Scientist: The surface this nanobody covers takes in strands, a helix and loops of a bacterial SnoaL-like domain-containing protein. Residues are numbered sequentially along each chain, with no antibody numbering scheme.

The target is: MLDAEKRALIERYVRAYNDFNVDAMLATLAPDIRFENYAGEQLTVDSDGIDAFRRLAEQAAAHFRQREQRLLSVSIGPKAALTRVAYRGVLAGPSGDYRSGTVIELEGTTEFTFASGLIAKIVDCS

The starting binder is: EVQLVESGGGLVQAGDSLRLSCTASGRTSSIYFTAWFRQAPGKEREFVSVISSSNGGTDYADSVRGRFSISADSAKNTVYLQMNSLKPEDTAVYYCAVALNYLPLALVKLGIGLHWGQGTQVTVSS

Colleague: All the structures and binding outcomes here are computed, and none is measured.

Scientist: Is the mutant with Leu107 to Thr, in the binder's CDR3, predicted to bind better than the starting baseline?

Colleague: No, it is predicted to be far worse. Leucine rests against the target's Phe64 and Leu106, while the mutant has no reliable pose. Threonine is probably too short and polar for that hydrophobic patch.

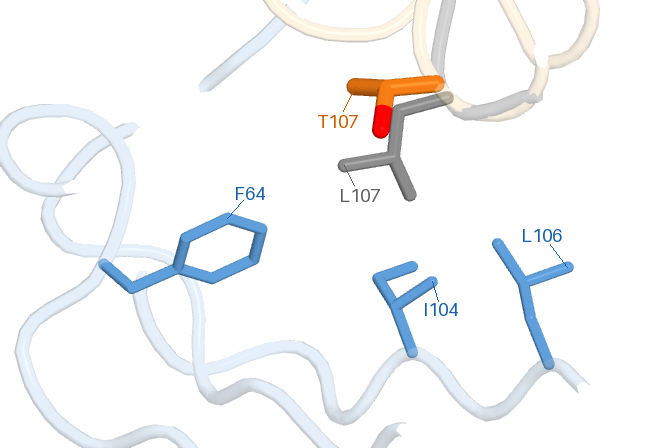
Leu107 to Thr, overlaid on the baseline pose near target Phe64, Ile104 and Leu106, with the old side chain gray, the new one orange and target residues blue. In every panel, a dashed line is a polar contact in that particular model; some don't hold up in repeat predictions, and the text doesn't count them.

Scientist: Good or bad for binding: Gly57 to Leu, in CDR2?

Colleague: Very bad, by prediction. Glycine only grazes the target's Gln42 and Leu43, and with leucine the binder cannot be placed confidently. The loop may need glycine's flexibility or lack room for a side chain.

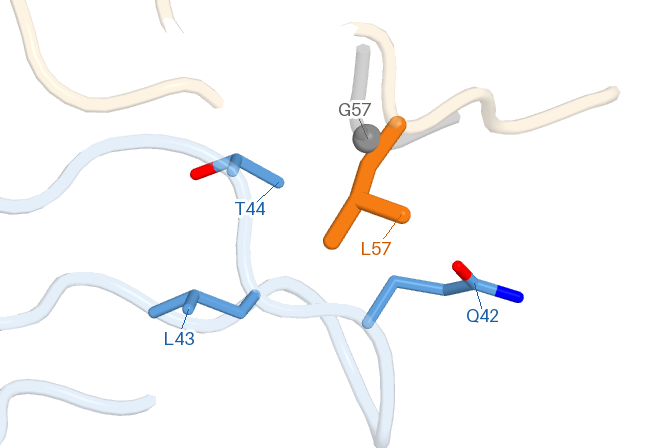
Gly57 to Leu, with target Gln42, Leu43 and Thr44.

Scientist: Does Leu103 to Val, in CDR3, favour binding or disfavour it?

Colleague: Neither, the prediction suggests, so the baseline stays. Both side chains touch the target's His63. Elsewhere, the binder's Pro104 gains contact with target Ala60, while its Tyr102 loses a backbone hydrogen bond to that residue. These and other shifts may cancel out.

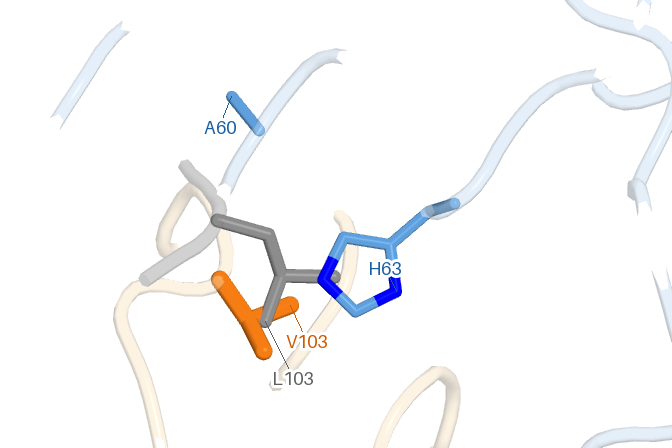
Leu103 to Val, with target Ala60 and His63.

Scientist: Stronger or weaker with Leu105 to Ile, also in CDR3?

Colleague: Stronger, as modelled, and this becomes the baseline. Isoleucine keeps the backbone hydrogen bond to the target's Asn37 and the packing against Thr44, and adds contact with Ala39. Branching nearer the backbone seems to fit this strand surface better.

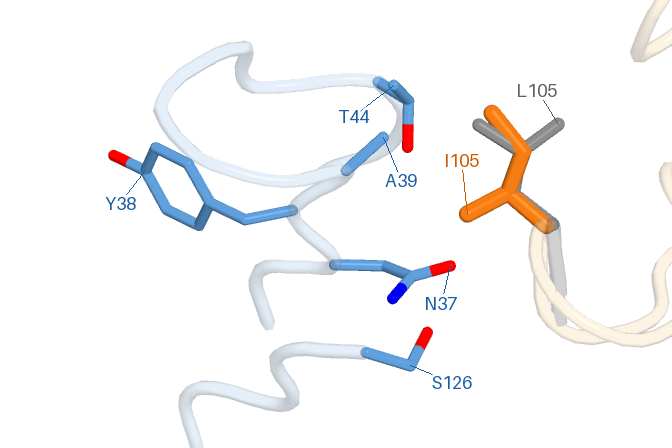
Leu105 to Ile, with target Asn37, Ala39 and Thr44.

Scientist: Is binding impaired by Ile112 to Tyr, further along CDR3?

Colleague: Yes, it is predicted to be severely impaired. Isoleucine lies against the target's Tyr98 and Ile104. Tyrosine gives up Ile104 but reaches His63, Leu91 and Ser95, and hydrogen bonds to the Gly93 backbone. Meanwhile, in CDR1, the binder's Tyr32 loses its hydrogen bond to target Gln59. The bulky ring may win its contacts by shifting the whole binder.

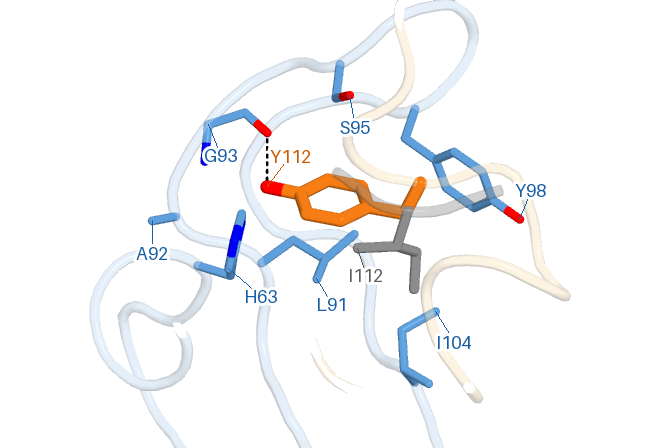
Ile112 to Tyr, with target His63, Leu91, Gly93, Ser95, Tyr98 and Ile104.

Scientist: How would Phe33 to Met, in CDR1, change the interaction?

Colleague: It is expected to weaken it. Phenylalanine covers the target's Thr44 and Val45, whereas methionine keeps only Thr44. A flat ring probably spans this strand better than a flexible chain.

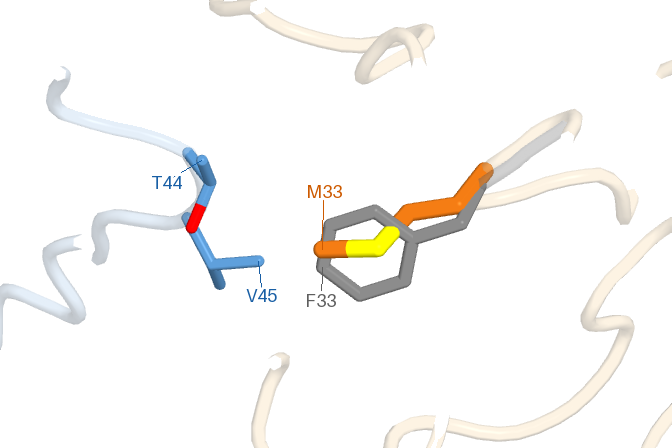
Phe33 to Met, with target Thr44 and Val45.

Scientist: Is the Ile105 to Met mutant predicted to be the better binder?

Colleague: No, it is predicted worse. Methionine keeps the same partners on the target, Asn37, Ala39 and Thr44, so the contacts don't explain the drop. Isoleucine's more rigid shape may be what counts.

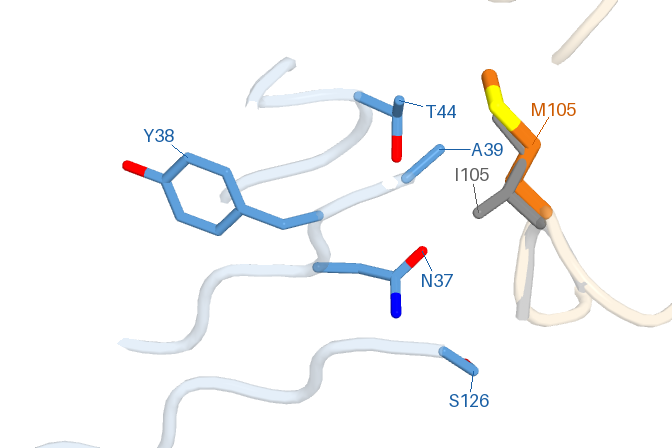
Ile105 to Met, with target Asn37, Ala39 and Thr44.

Scientist: Is Asn55 to Asp, in CDR2, good or bad for binding?

Colleague: Good, according to the prediction, and it joins Ile105 in the baseline. Asparagine touches the target's Thr44 and hydrogen bonds to the Leu43 backbone. Aspartate instead bonds to the backbone of Val45 and Asp46, and sits against Leu43, Thr44 and Val45. The binder's Thr58 also gains a backbone hydrogen bond to target Gln42. Carboxylates accept hydrogen bonds well from backbone NH groups, which apparently outweighs the like charge of Asp46 nearby.

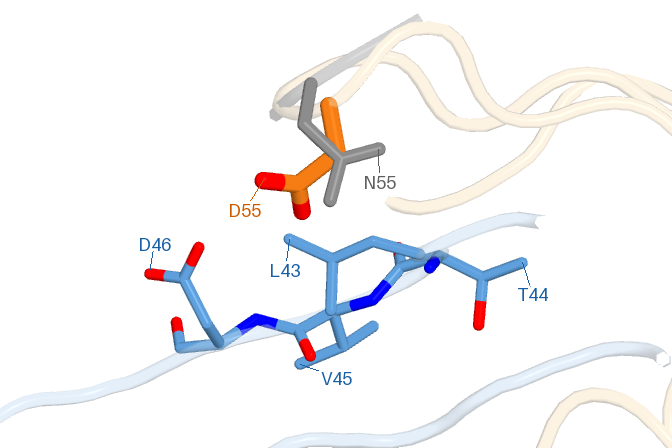
Asn55 to Asp, with target Leu43, Thr44, Val45 and Asp46.

Scientist: Does Phe33 to Tyr favour binding or disfavour it?

Colleague: Neither, as computed, so phenylalanine stays. Tyrosine still covers the target's Thr44 and Val45, consistent with the ring being what matters. A new hydrogen bond from the binder's Tyr102 to target Asn37 brings no evident benefit.

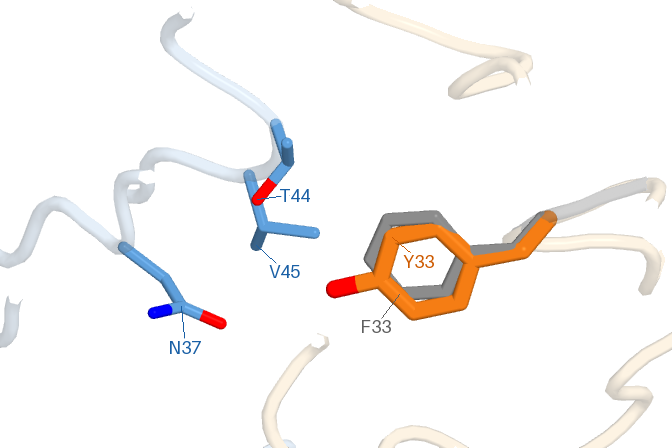
Phe33 to Tyr, with target Asn37, Thr44 and Val45.

Scientist: Which word fits Ile112 to Val: stronger or weaker?

Colleague: Weaker, in the prediction. In this baseline isoleucine touches the target's Leu91 as well as Tyr98 and Ile104, and the shorter valine loses Leu91. With tyrosine also faring poorly, the site seems to want isoleucine's size.

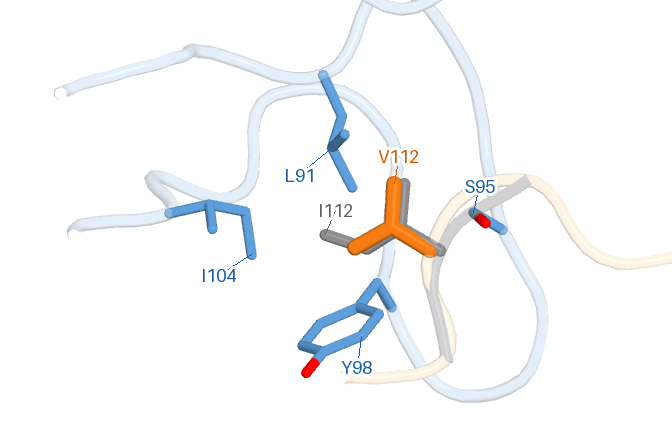
Ile112 to Val, with target Leu91, Tyr98 and Ile104.

Scientist: On the current baseline, does Leu103 to Val impair binding?

Colleague: Yes, here it is predicted to. Contact with the target's His63 remains. As before, the binder's Tyr102 loses its backbone bond to target Ala60, and its Tyr32 stops packing against Gln59. Those losses don't explain why the mutation costs more now, but a neutral result evidently need not carry over between baselines.

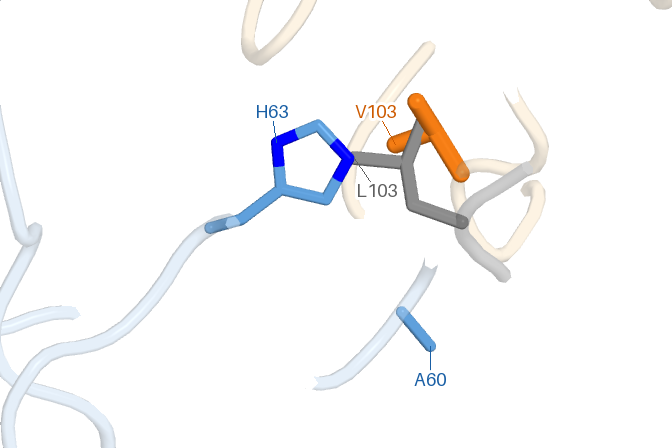
Leu103 to Val, with target Ala60 and His63.

Scientist: What would Leu110 to Gln, in CDR3, do to the interaction?

Colleague: It would weaken it greatly, the prediction says. Leucine meets the target's Leu106 while its backbone hydrogen bonds to Tyr98. No dependable pose emerges with glutamine, whose polar amide probably suits that greasy contact poorly.

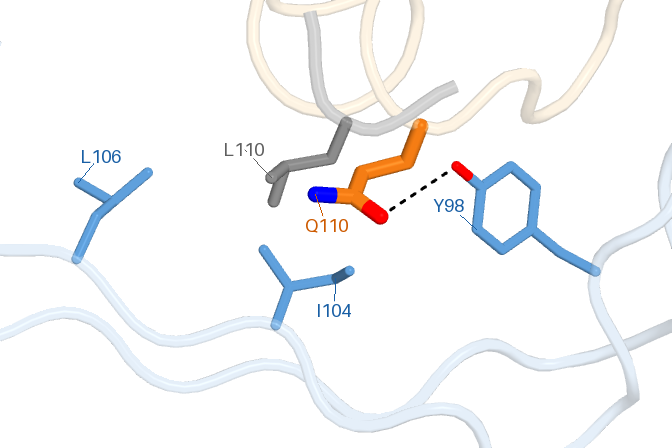
Leu110 to Gln, with target Tyr98, Ile104 and Leu106.

Scientist: Is Ala106 to Gly, in the binder's CDR3, predicted to give a better binder?

Colleague: No, a worse one is predicted. Alanine only brushes the target's Leu106 and Ser126. Glycine gains a backbone hydrogen bond to Ser126, but the binder's Asp55 loses its packing against target Val45 and its bond to Asp46. Glycine may loosen the loop, with effects reaching CDR2.

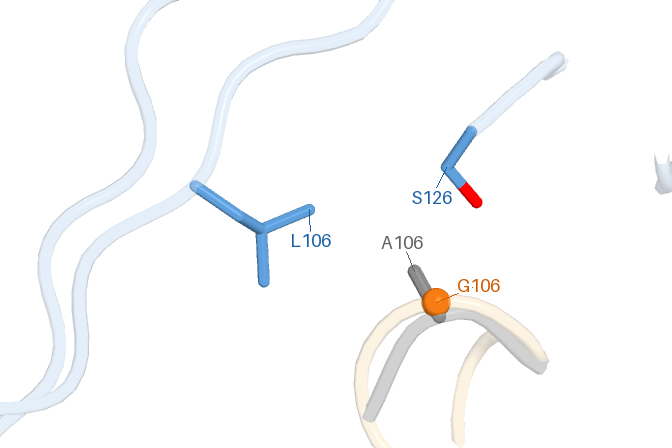
Ala106 to Gly, with target Leu106 and Ser126.

Scientist: Good or bad: Tyr102 to Phe, in CDR3?

Colleague: Predicted to be very bad. Tyrosine nestles against the target's Val45, Leu56, Gln59 and Ala60, and its backbone hydrogen bonds to Gln59, Ala60 and His63. The mutant's placement is uncertain. Only the hydroxyl is removed, and it has no hydrogen bond to the target in the baseline, so the contacts leave this unexplained.

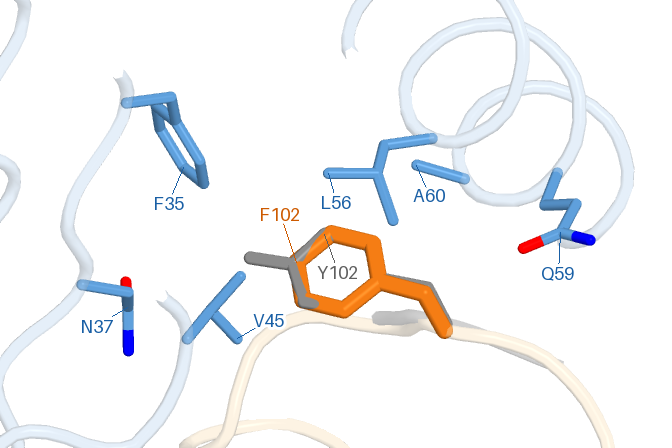
Tyr102 to Phe, with target Val45, Leu56, Gln59 and Ala60.

Scientist: Is binding favoured or disfavoured by Leu110 to Ala?

Colleague: Strongly disfavoured, as modelled, with no trustworthy pose. Alanine is nonpolar but probably too short to reach the target's Leu106. Together with glutamine, it suggests this position needs both bulk and hydrophobicity.

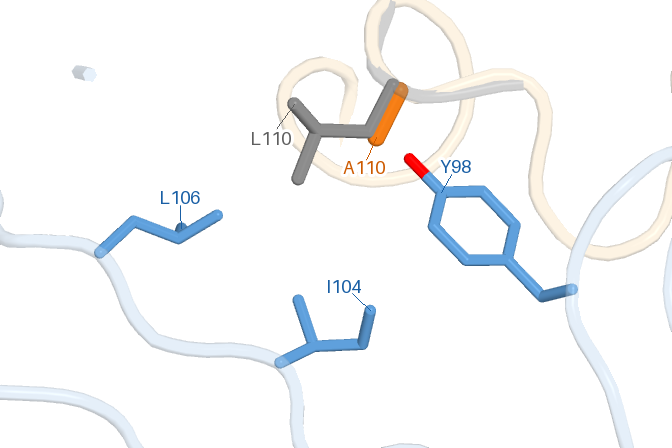
Leu110 to Ala, overlaid on the baseline pose near target Tyr98, Ile104 and Leu106.

Scientist: And Tyr102 to Gln: stronger or weaker?

Colleague: Far weaker, by prediction, and again the pose is unresolved. Glutamine removes the ring that lies between the target's strand and helix. Since phenylalanine fares badly too, the site appears to need the whole tyrosine side chain.

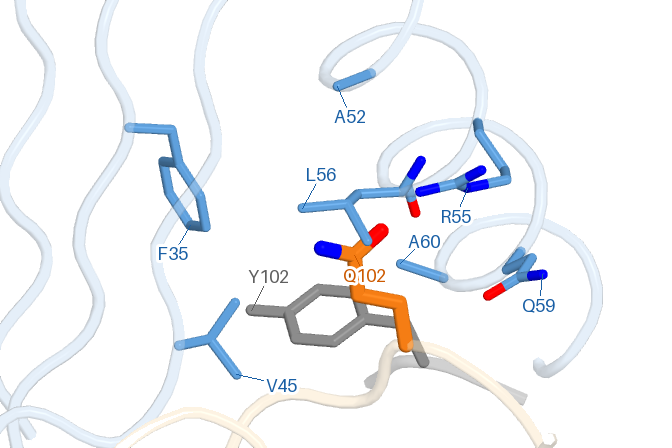
Tyr102 to Gln, overlaid on the baseline pose near target Val45, Leu56, Gln59 and Ala60.

Scientist: Is binding impaired by Asp59 to Asn, in the binder's CDR2?

Colleague: Yes, the prediction has it impaired. Either residue touches the target's Ala39, but the binder's Thr58 loses its bond to target Gln42, and its Leu110 loses contact with target Leu106. Aspartate has no salt bridge to the target here, so its role may be indirect.

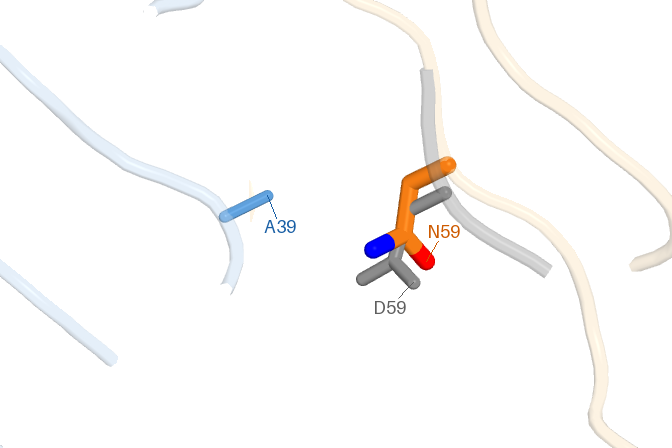
Asp59 to Asn, with target Ala39.

Scientist: Which design comes out best overall?

Colleague: The one carrying Leu105 to Ile and Asn55 to Asp. It is predicted to bind far better than the start, with moderate confidence in the modelled interface.

Its sequence is: EVQLVESGGGLVQAGDSLRLSCTASGRTSSIYFTAWFRQAPGKEREFVSVISSSDGGTDYADSVRGRFSISADSAKNTVYLQMNSLKPEDTAVYYCAVALNYLPIALVKLGIGLHWGQGTQVTVSS

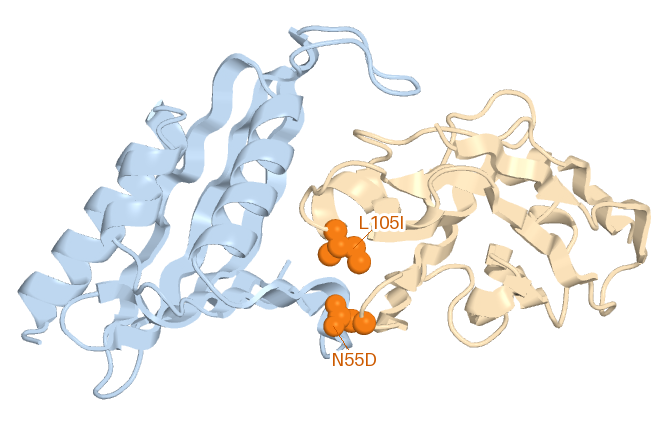
The final complex, with the target pale blue, the binder pale orange and the side chains that differ from the start as orange spheres.

Scientist: So what does this target want from a binder?

Colleague: The predictions favour a largely hydrophobic CDR3. That means tyrosine at 102 against the target's helix, leucine at 107 and 110 around target Leu106, and isoleucine at 112 among target Leu91, Tyr98 and Ile104. Along the target's strands, they favour isoleucine at binder position 105, an aromatic ring at 33, and aspartate at 55 to bond with the backbone. Gly57, Asp59, Leu103 and Ala106 of the binder look best kept. The predictions argue against shrinking the hydrophobic anchors or making them polar, against a bulky ring at 112, and against assuming that extra contacts improve predicted binding.